# Antibody Fv variants against a bacterial VOC family protein

The starting design was an antibody Fv that sat on loops and strands of a bacterial VOC family protein, with some contact to a helix.

Target: MIEPIGIYHIGIPVDDLDRAEGFYTKVLGMKVAARIGESGARLVRLKCGDADVVLFQRPRPLRRNTLQEDGIAHQAFEVAPETFDEAVAFLKSQGYYHEGPVVRPSGRAVYFFDSEGNYQQLHASQ

Starting design: VH: EVQLVESGGGLVQPGGSLKLSCAASGFTFRSNHMNWVRQAPGKGLEWVARILSKSMNYDTYYADSVKDRFTISRDDSKNTAYLQMNNLKTEDTAVYYCARINVEYGFREDYWGQGTLVTVSS VL: QTVVTQEPSLTVSPGGTVTLTCGSSTGAVGGINPVNWVQQKPGQAPRGLIGSTNNRLSGTPARFSGSLLGGKAALTLSGVQPEDEAEYYCLLGYSNHEVFGGGTKLTVL

Folding the sequences together gives this model.
Amino acid sequence: MIEPIGIYHIGIPVDDLDRAEGFYTKVLGMKVAARIGESGARLVRLKCGDADVVLFQRPRPLRRNTLQEDGIAHQAFEVAPETFDEAVAFLKSQGYYHEGPVVRPSGRAVYFFDSEGNYQQLHASQ
Amino acid sequence: EVQLVESGGGLVQPGGSLKLSCAASGFTFRSNHMNWVRQAPGKGLEWVARILSKSMNYDTYYADSVKDRFTISRDDSKNTAYLQMNNLKTEDTAVYYCARINVEYGFREDYWGQGTLVTVSS
Amino acid sequence: QTVVTQEPSLTVSPGGTVTLTCGSSTGAVGGINPVNWVQQKPGQAPRGLIGSTNNRLSGTPARFSGSLLGGKAALTLSGVQPEDEAEYYCLLGYSNHEVFGGGTKLTVL
């Protein structure tokens, strides 16, 4: 039996690494831990709480034409409950597309897209 | 196969009312947002209204030109979206399309109906 | 109020390459406000071609590609076919509305 003890990092594919680094640092407030690699395999590692967010540049989109009704994978980034309303206000102030805020049993959530069009969530625990 | 079928269009006098329906099949209706988009004769596409999925509390949004006159709604048990149009004006004359918004695959306005014609004329 | 700008018309020869653009009056177009491309042939209903800026929708031929280019969204047709003659709309998605461009009439000669 394999028993993971946590998430070490998540990988997010991006079309433009510099643009994506800008979004994750300036909009989401993450800090760069490392810039690694060479042409064709570049990545940026960002710190996000107990796990890292790894942005890696792809020469073409990973998405496929599909009719699947479920399951575009996304990440939910935890924010402090006292800062959630400010985060939603920021999305509105920038004219960024978002859905919510909504109340869930686990807390509050708002959904948005990053600079690359990846589907993301902010979550605030009750 | 995903299908969207609009109905309920027709000829109406200014100040009148119509209710449009958009019957959906071939996908999980309750998990998708729905738009109404219209096209006046010889003109481009104009967004009219949006209703969000159940998980987004069925929130609704309207173009300024139709706000307070039109009401978008849905019945997930019938896989149908509706557009109640009141106090119709001649500038509301258009083909009305419903369209699906699939956010779970990125933001995709991917399937459109064939449209229903609304004519507002004296 | 946001205005979305497209070329009013473009002409391309069969087999040629053409790029349609979609600009916003409020700044650079990016993935944060997703772009969709819609095809409408004369007398027909609109059909989704590209969603989420660069995602080919079901039934969209591989010769269509979406991208971001110079602060605008772009639709590139490589190896254009006569049946590609149509009007092409882009739209920008916002939380509480969406904005269509005026459309580009593509003529294949």
């Amino acid at each position: 039996m394999i028993e993971p003890i946590g998430i070490y990092h998540i990988g997010i594919p991006v079309d433009d690494l510099d643009r994506a680094e800008g979004f994750y640092t300036k909009v989401l407030g993450m800090k760069v831990a490392a810039r690694i690699g060479e042409s064709g395999a570049r990545l940026v590692r960002l710190k996000c709480g107990d796990a890292d967010v790894v942005l890696f540049q792809r020469p073409r989109p990973l998405r496929r034409n599909t009719l699947q009704e479920d399951g575009i994978a996304h990440q939910a980034f935890e924010v402090a409950p006292e800062t959630f309303d400010e985060a939603v206000a920021f999305l509105k102030s920038q004219g960024y597309y978002h859905e919510g805020p909504v109340v869930r049993p686990s807390g509050r959530a708002v959904y948005f897209f990053d600079s690359e069009g990846n589907y993301q969530q902010l979550h605030a625990s009750q | 196969e995903v299908q969207l079928v609009e109905s309920g269009g027709g000829l109406v006098q200014p100040g009148g009312s119509l209710k449009l329906s958009c019957a959906a099949s071939g996908f999980t209706f309750r998990s998708n947002h729905m738009n109404w988009v219209r096209q006046a004769p010889g003109k481009g596409l104009e967004w009219v209204a949006r209703i969000l999925s159940k998980s987004m509390n069925y929130d609704t949004y309207y173009a300024d030109s139709v706000k307070d006159r039109f009401t978008i709604s849905r019945d997930d048990s019938k896989n149908t979206a509706y557009l109640q149009m009141n106090n119709l004006k001649t500038e509301d004359t258009a083909v009305y399309y419903c369209a699906r918004i699939n956010v779970e695959y990125g933001f995709r306005e991917d399937y459109w109906g064939q449209g229903t014609l609304v004519t507002v004329s004296s | 109020q946001t205005v979305v700008t497209q070329e009013p018309s473009l002409t391309v020869s069969p087999g040629g390459t053409v790029t349609l653009t979609c600009g916003s009056s409020t700044g650079a177009v990016g993935g944060i406000n997703p772009v969709n491309w819609v095809q409408q042939k004369p007398g027909q209903a609109p059909r989704g071609l590209i969603g989420s800026t660069n995602n080919r929708l079901s039934g969209t031929p591989a010769r269509f590609s979406g991208s971001l280019l110079g602060g605008k969204a772009a639709l590139t047709l490589s190896g254009v076919q006569p049946e590609d003659e149509a009007e092409y709309y882009c739209l920008l998605g916002y939380s509480n509305h969406e904005v269509f461009g005026g459309g580009t009439k593509l003529t294949v000669l």

Numbering is sequential along each chain and follows no antibody scheme. Heavy His33 and Met56 met target Glu99, while heavy Glu104 and Tyr105 lay along the target loop from Gln68 to Ile72. Heavy Phe107 and light Pro34 both rested against target Tyr97 and Phe113, and CDR-L1 and CDR-L3 hydrogen-bonded to the target backbone. All structures and binding effects described here were computed by a predictive model rather than measured. Each step was made on the best design so far, the incumbent, and compared with it.

1. Heavy p.Gly106Tyr with light p.Asn33Gln underperformed in silico. Heavy Gly106, in CDR-H3, had only grazed target Ile72 and Phe113, and light Asn33, in CDR-L1, had hydrogen-bonded to the backbone of target Gly95. The variant could not be placed reliably. The ring may have crowded its loop, or the longer amide may have missed its partner, but the two edits were not separated.

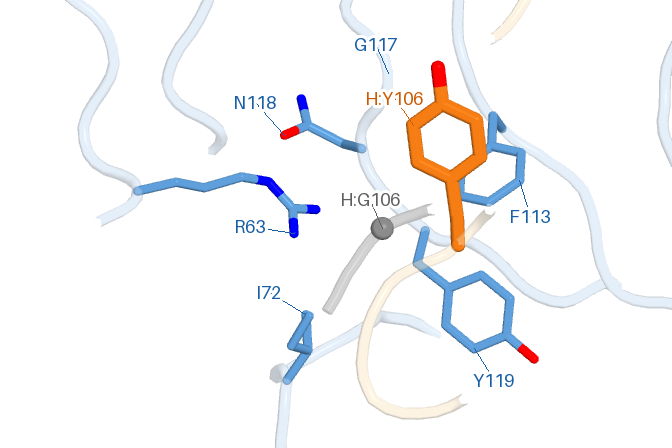
Heavy p.Gly106Tyr is shown with the old residue in gray, the new side chain in orange and target residues, including Ile72 and Phe113, in blue. The close-ups each come from a single predicted structure, whose polar contacts are dashed; some don't hold up in repeat predictions, and the text doesn't count them.

2. Heavy p.Arg50Phe and light p.Arg56Ser together gave a poorer predicted binder. Heavy Arg50, in CDR-H2, had been in marginal contact with target Tyr97. Light Arg56, in CDR-L2, had lain against target Asn65 and made a backbone hydrogen bond to it. Both edits removed a long, positively charged side chain, but no dependable complex emerged to show the consequences.

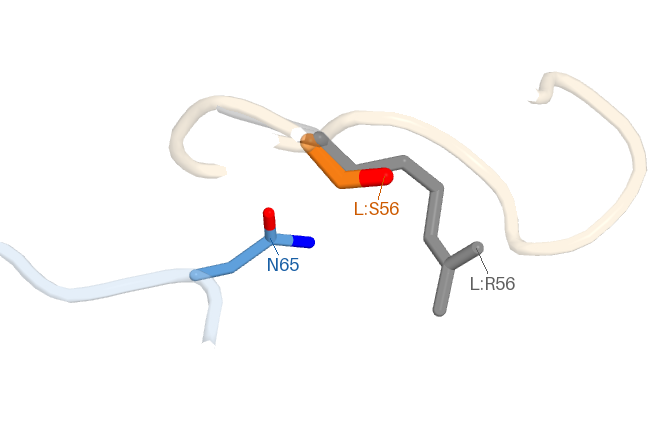
Light p.Arg56Ser is shown beside target Asn65.

3. With heavy p.Met56Phe alone, predicted affinity decreased. This CDR-H2 methionine had fitted against target Glu99, Val102 and Tyr111. A rigid ring may have been harder to accommodate than a flexible chain in this particular design, although the variant's placement was too uncertain to tell.

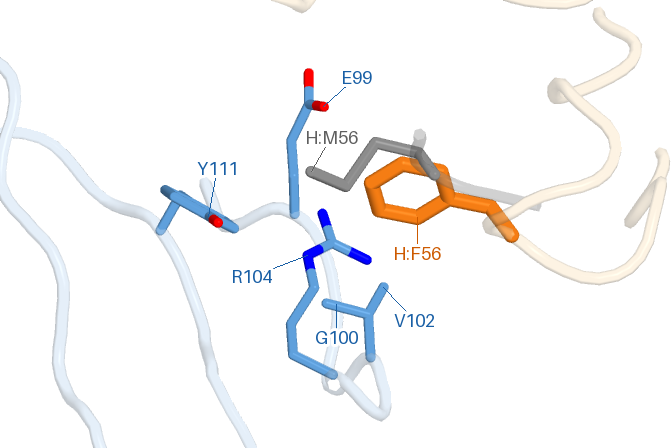
Heavy p.Met56Phe is shown with target Glu99, Val102 and Tyr111.

4. The variant carrying heavy p.Gly26Arg and heavy p.Gly106Asp was expected to be a weaker binder. Heavy Gly26, in CDR-H1, had made no consistent contact, and heavy Gly106 had sat at the edge of target Ile72 and Phe113. No reliable pose was found. Two very different replacements had now accompanied losses, suggesting that heavy position 106 needed glycine's small size or flexibility, though neither was tested alone.

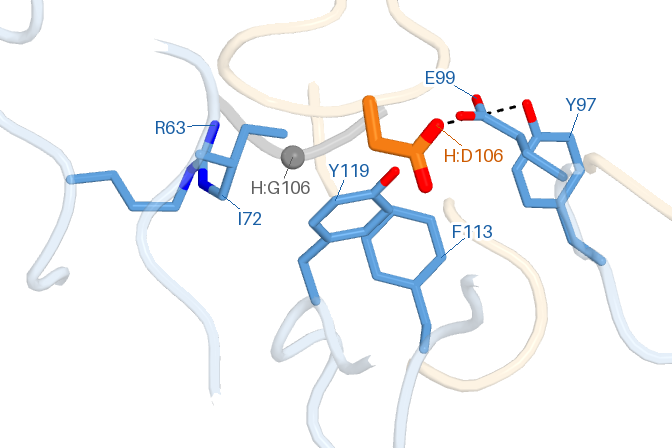
Heavy p.Gly106Asp is shown with target Ile72, Tyr97, Glu99 and Phe113.

5. Heavy p.Arg50Phe by itself underperformed in silico, leaving the starting design as the incumbent. This edit was therefore harmful even without its partner from step 2. The arginine's faint contact with target Tyr97 did not explain the loss, and the variant had no trustworthy pose. Its charge may have suited a surface containing the acidic target Glu99.

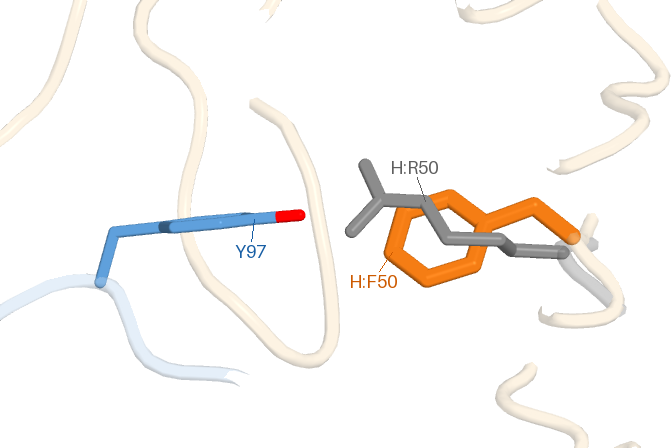
Heavy p.Arg50Phe is shown beside target Tyr97.

6. Heavy p.Glu104Pro increased predicted affinity and was carried forward. The CDR-H3 glutamate had shared a backbone hydrogen bond with target Ile72, but had also held a negative charge near target Asp70. Proline, which is uncharged and has no backbone NH, made a packing contact with Ile72 instead. Relief of repulsion, perhaps helped by a stiffer loop, apparently outweighed the loss of that bond and of heavy Tyr105's packing against target Glu69.

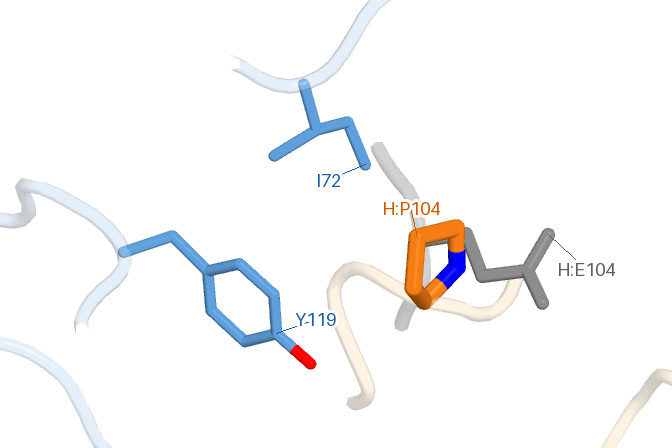
Heavy p.Glu104Pro is shown with target Ile72 and Tyr119.

7. Light p.Ile32Gly made a poorer predicted binder than the new incumbent. The CDR-L1 isoleucine had nestled against target Phe23, Tyr96 and Ser115. Glycine exchanged that packing for main-chain hydrogen bonds with target Tyr97 and Asp114, which seemingly did not make up for losing the entire nonpolar side chain.

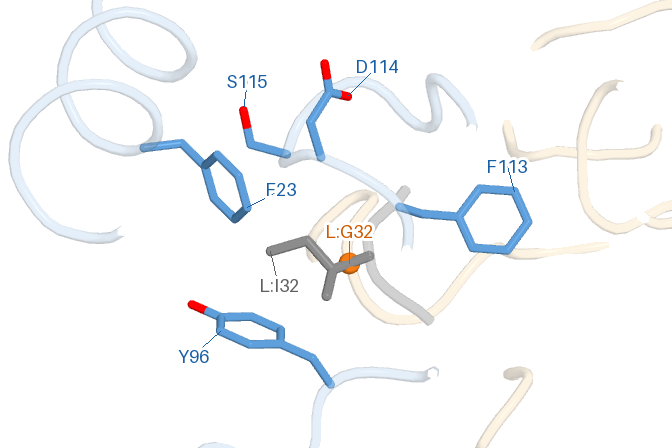
Light p.Ile32Gly is shown with target Phe23, Tyr96, Asp114 and Ser115.

8. Heavy p.Tyr105Trp left predicted affinity essentially unchanged and was not kept. The tyrosine had leaned on target Ile72, and tryptophan reached target Gly71 as well. Extra aromatic surface at this CDR-H3 position appeared to add little.

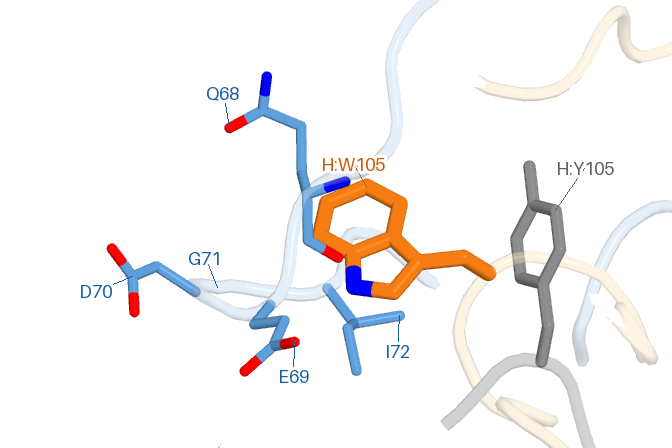
Heavy p.Tyr105Trp is shown along the target loop from Gln68 to Ile72.

9. Light p.Pro34Ala with light p.Ser95Tyr underperformed in silico by a wide margin. Light Pro34 had pressed against target Tyr97 and Phe113. Light Ser95, in CDR-L3, had hydrogen-bonded to the backbone of target Tyr96 and His98 and to the histidine's side chain. The variant could not be positioned with confidence. Alanine may have loosened the fit against the aromatic rings, and tyrosine may have been too large for the serine's place; either could have been responsible.

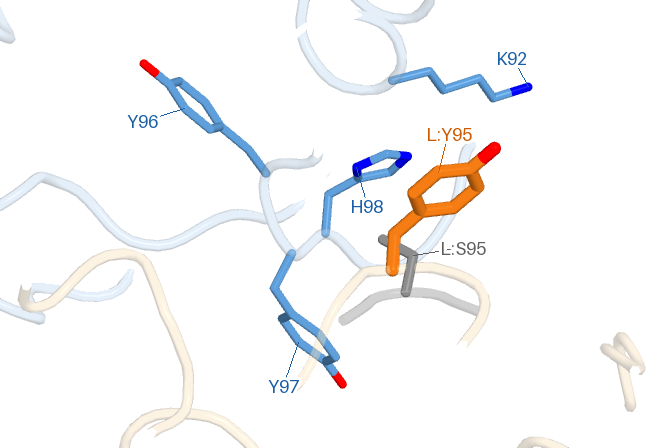
Light p.Ser95Tyr is shown with target Lys92, Tyr96, Tyr97 and His98.

10. Heavy p.Tyr105Thr with light p.Ile32Ala outperformed the incumbent in silico, and both edits were kept. Threonine preserved the contact with target Ile72. Alanine formed the same backbone bonds to target Tyr97 and Asp114 as glycine had, yet still packed against target Tyr96, a plausible advantage of its methyl group. The pose also shifted: heavy Arg50 gained packing with target Tyr97, and heavy Pro104 with target Tyr97 and Phe113. Meanwhile, heavy Phe107 left that tyrosine, and light Ser95 lost its earlier bonds to the backbone of target Tyr96 and His98. Neither edit could be credited alone.

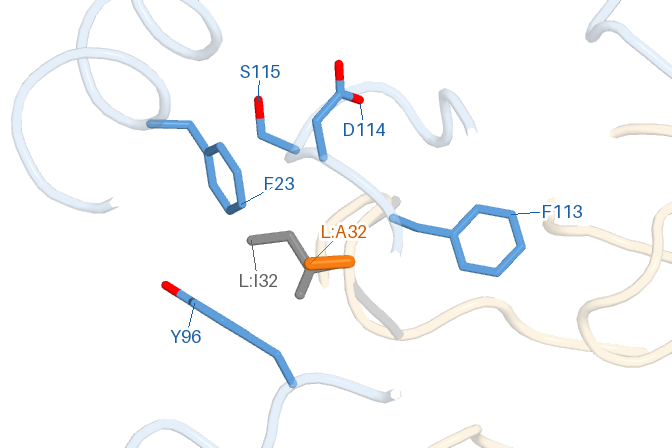
Light p.Ile32Ala is shown with target Phe23, Tyr96, Asp114 and Ser115.

11. With heavy p.Met56Phe and light p.Gly30Thr, predicted affinity increased greatly, and this variant became the incumbent. Phenylalanine covered the same target residues as methionine: Glu99, Val102 and Tyr111. In CDR-L1, where glycine had merely brushed target Ser115, threonine settled against both Ser115 and Arg19 of a target helix. Since the phenylalanine alone had underperformed in step 3, the threonine was a plausible source of the gain. However, it was never tested singly, and the intervening edits and altered pose may have made the ring a better fit.

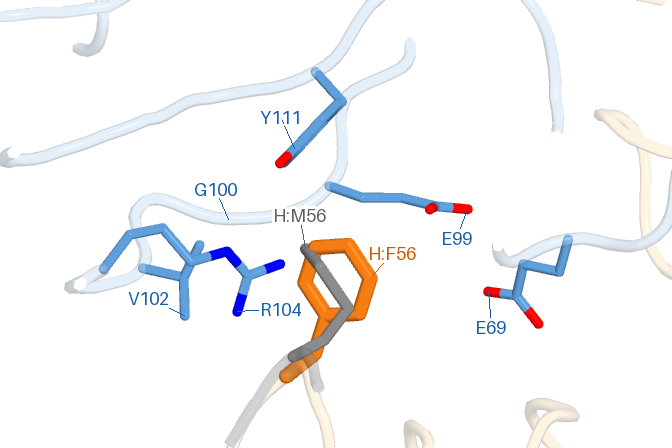
Heavy p.Met56Phe is shown with target Glu99, Val102, Arg104 and Tyr111.

12. Light p.Asn33Thr with light p.Ser95Gly was expected to give a weaker binder and was set aside. Threonine retained the hydrogen bond to the backbone of target Gly95. Light Ser95 had been making main-chain bonds with target Gly95 and His98, whereas glycine only skimmed target Tyr97 and His98. That loss seemed the likelier cause, despite a new backbone bond between light Tyr94 and target His98.

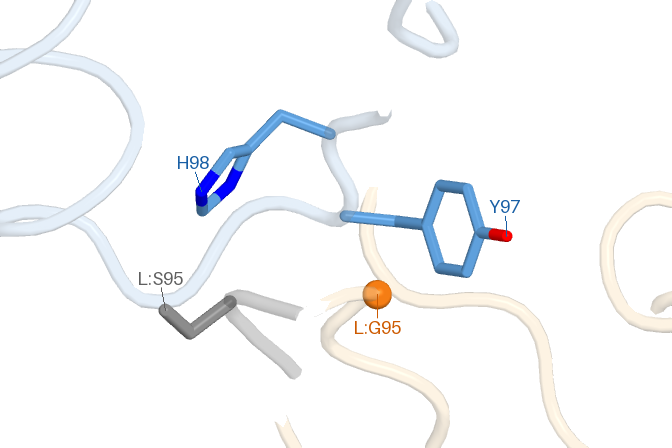
Light p.Ser95Gly is shown with target Tyr97 and His98.

13. Heavy p.Asn32Ser with heavy p.Ser53Asp performed about level with the incumbent in silico, and neither edit was adopted. These CDR-H1 and CDR-H2 positions made no lasting contact with the target before or after, consistent with the neutral result.

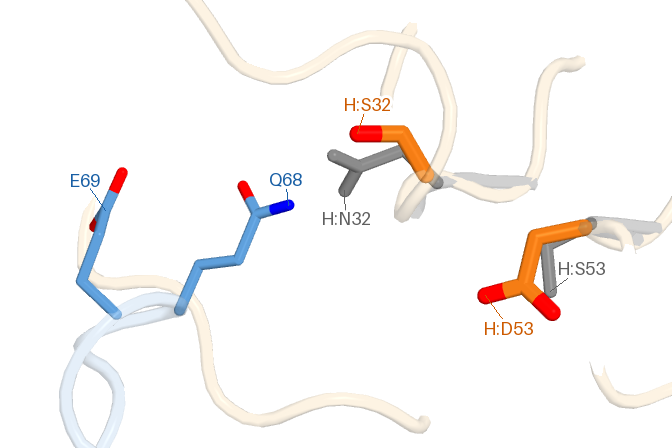
Heavy p.Asn32Ser and p.Ser53Asp are shown with target Gln68 and Glu69.

14. Heavy p.Phe56His produced a far poorer predicted binder. Histidine still contacted target Glu99, Val102 and Tyr111 and added a hydrogen bond to Glu99, but heavy His33 lost its own bond to that glutamate. The two histidines may have competed for the carboxylate, and the more polar ring probably suited the valine and tyrosine less well.

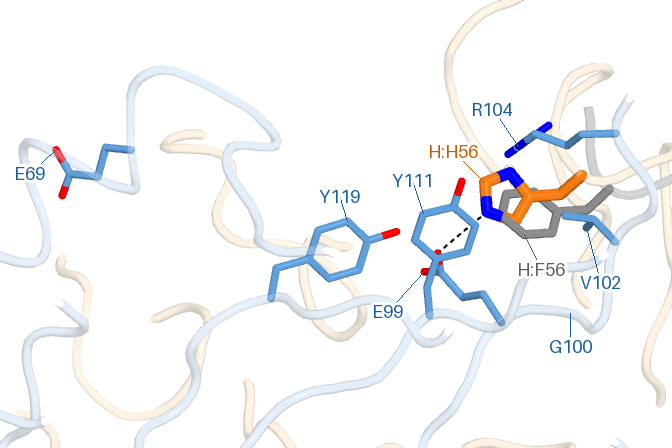
Heavy p.Phe56His is shown with target Glu99, Val102 and Tyr111.

The best design overall came from step 11 and was a far better predicted binder than the start, with a confidently modelled interface. It carried heavy p.Met56Phe, p.Glu104Pro and p.Tyr105Thr, plus light p.Gly30Thr and p.Ile32Ala.

Final design: VH: EVQLVESGGGLVQPGGSLKLSCAASGFTFRSNHMNWVRQAPGKGLEWVARILSKSFNYDTYYADSVKDRFTISRDDSKNTAYLQMNNLKTEDTAVYYCARINVPTGFREDYWGQGTLVTVSS VL: QTVVTQEPSLTVSPGGTVTLTCGSSTGAVTGANPVNWVQQKPGQAPRGLIGSTNNRLSGTPARFSGSLLGGKAALTLSGVQPEDEAEYYCLLGYSNHEVFGGGTKLTVL

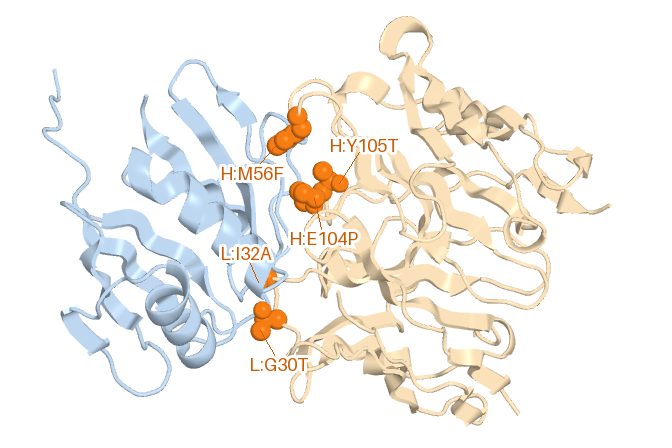
The final complex is shown with the target in pale blue, the binder in pale orange and side chains that differ from the start as orange spheres.

On the heavy chain, the predictions favored polar partners for target Glu99: His33 supplied a hydrogen bond, and Arg50 formed a salt bridge in the final model while also engaging target Tyr97. Heavy position 56 suited a nonpolar side chain over target Val102 and Tyr111, with phenylalanine succeeding only alongside other edits. Heavy position 104 favored proline, which joined light Pro34 against target Phe113, while heavy position 105 needed no aromatic ring.

On the light chain, the predictions favored compact residues that combined packing with bonds to the target backbone: Thr30 against target Arg19 and Ser115, Ala32 at target Tyr96 and Asp114, Asn33 at target Gly95, and Ser95 at target Gly95 and His98. They disfavored glycine at light position 32, glutamate near target Asp70, phenylalanine at heavy position 50 and histidine at heavy position 56. On the weaker evidence of paired edits, they also favored leaving heavy Gly106, light Pro34 and light Ser95 unchanged.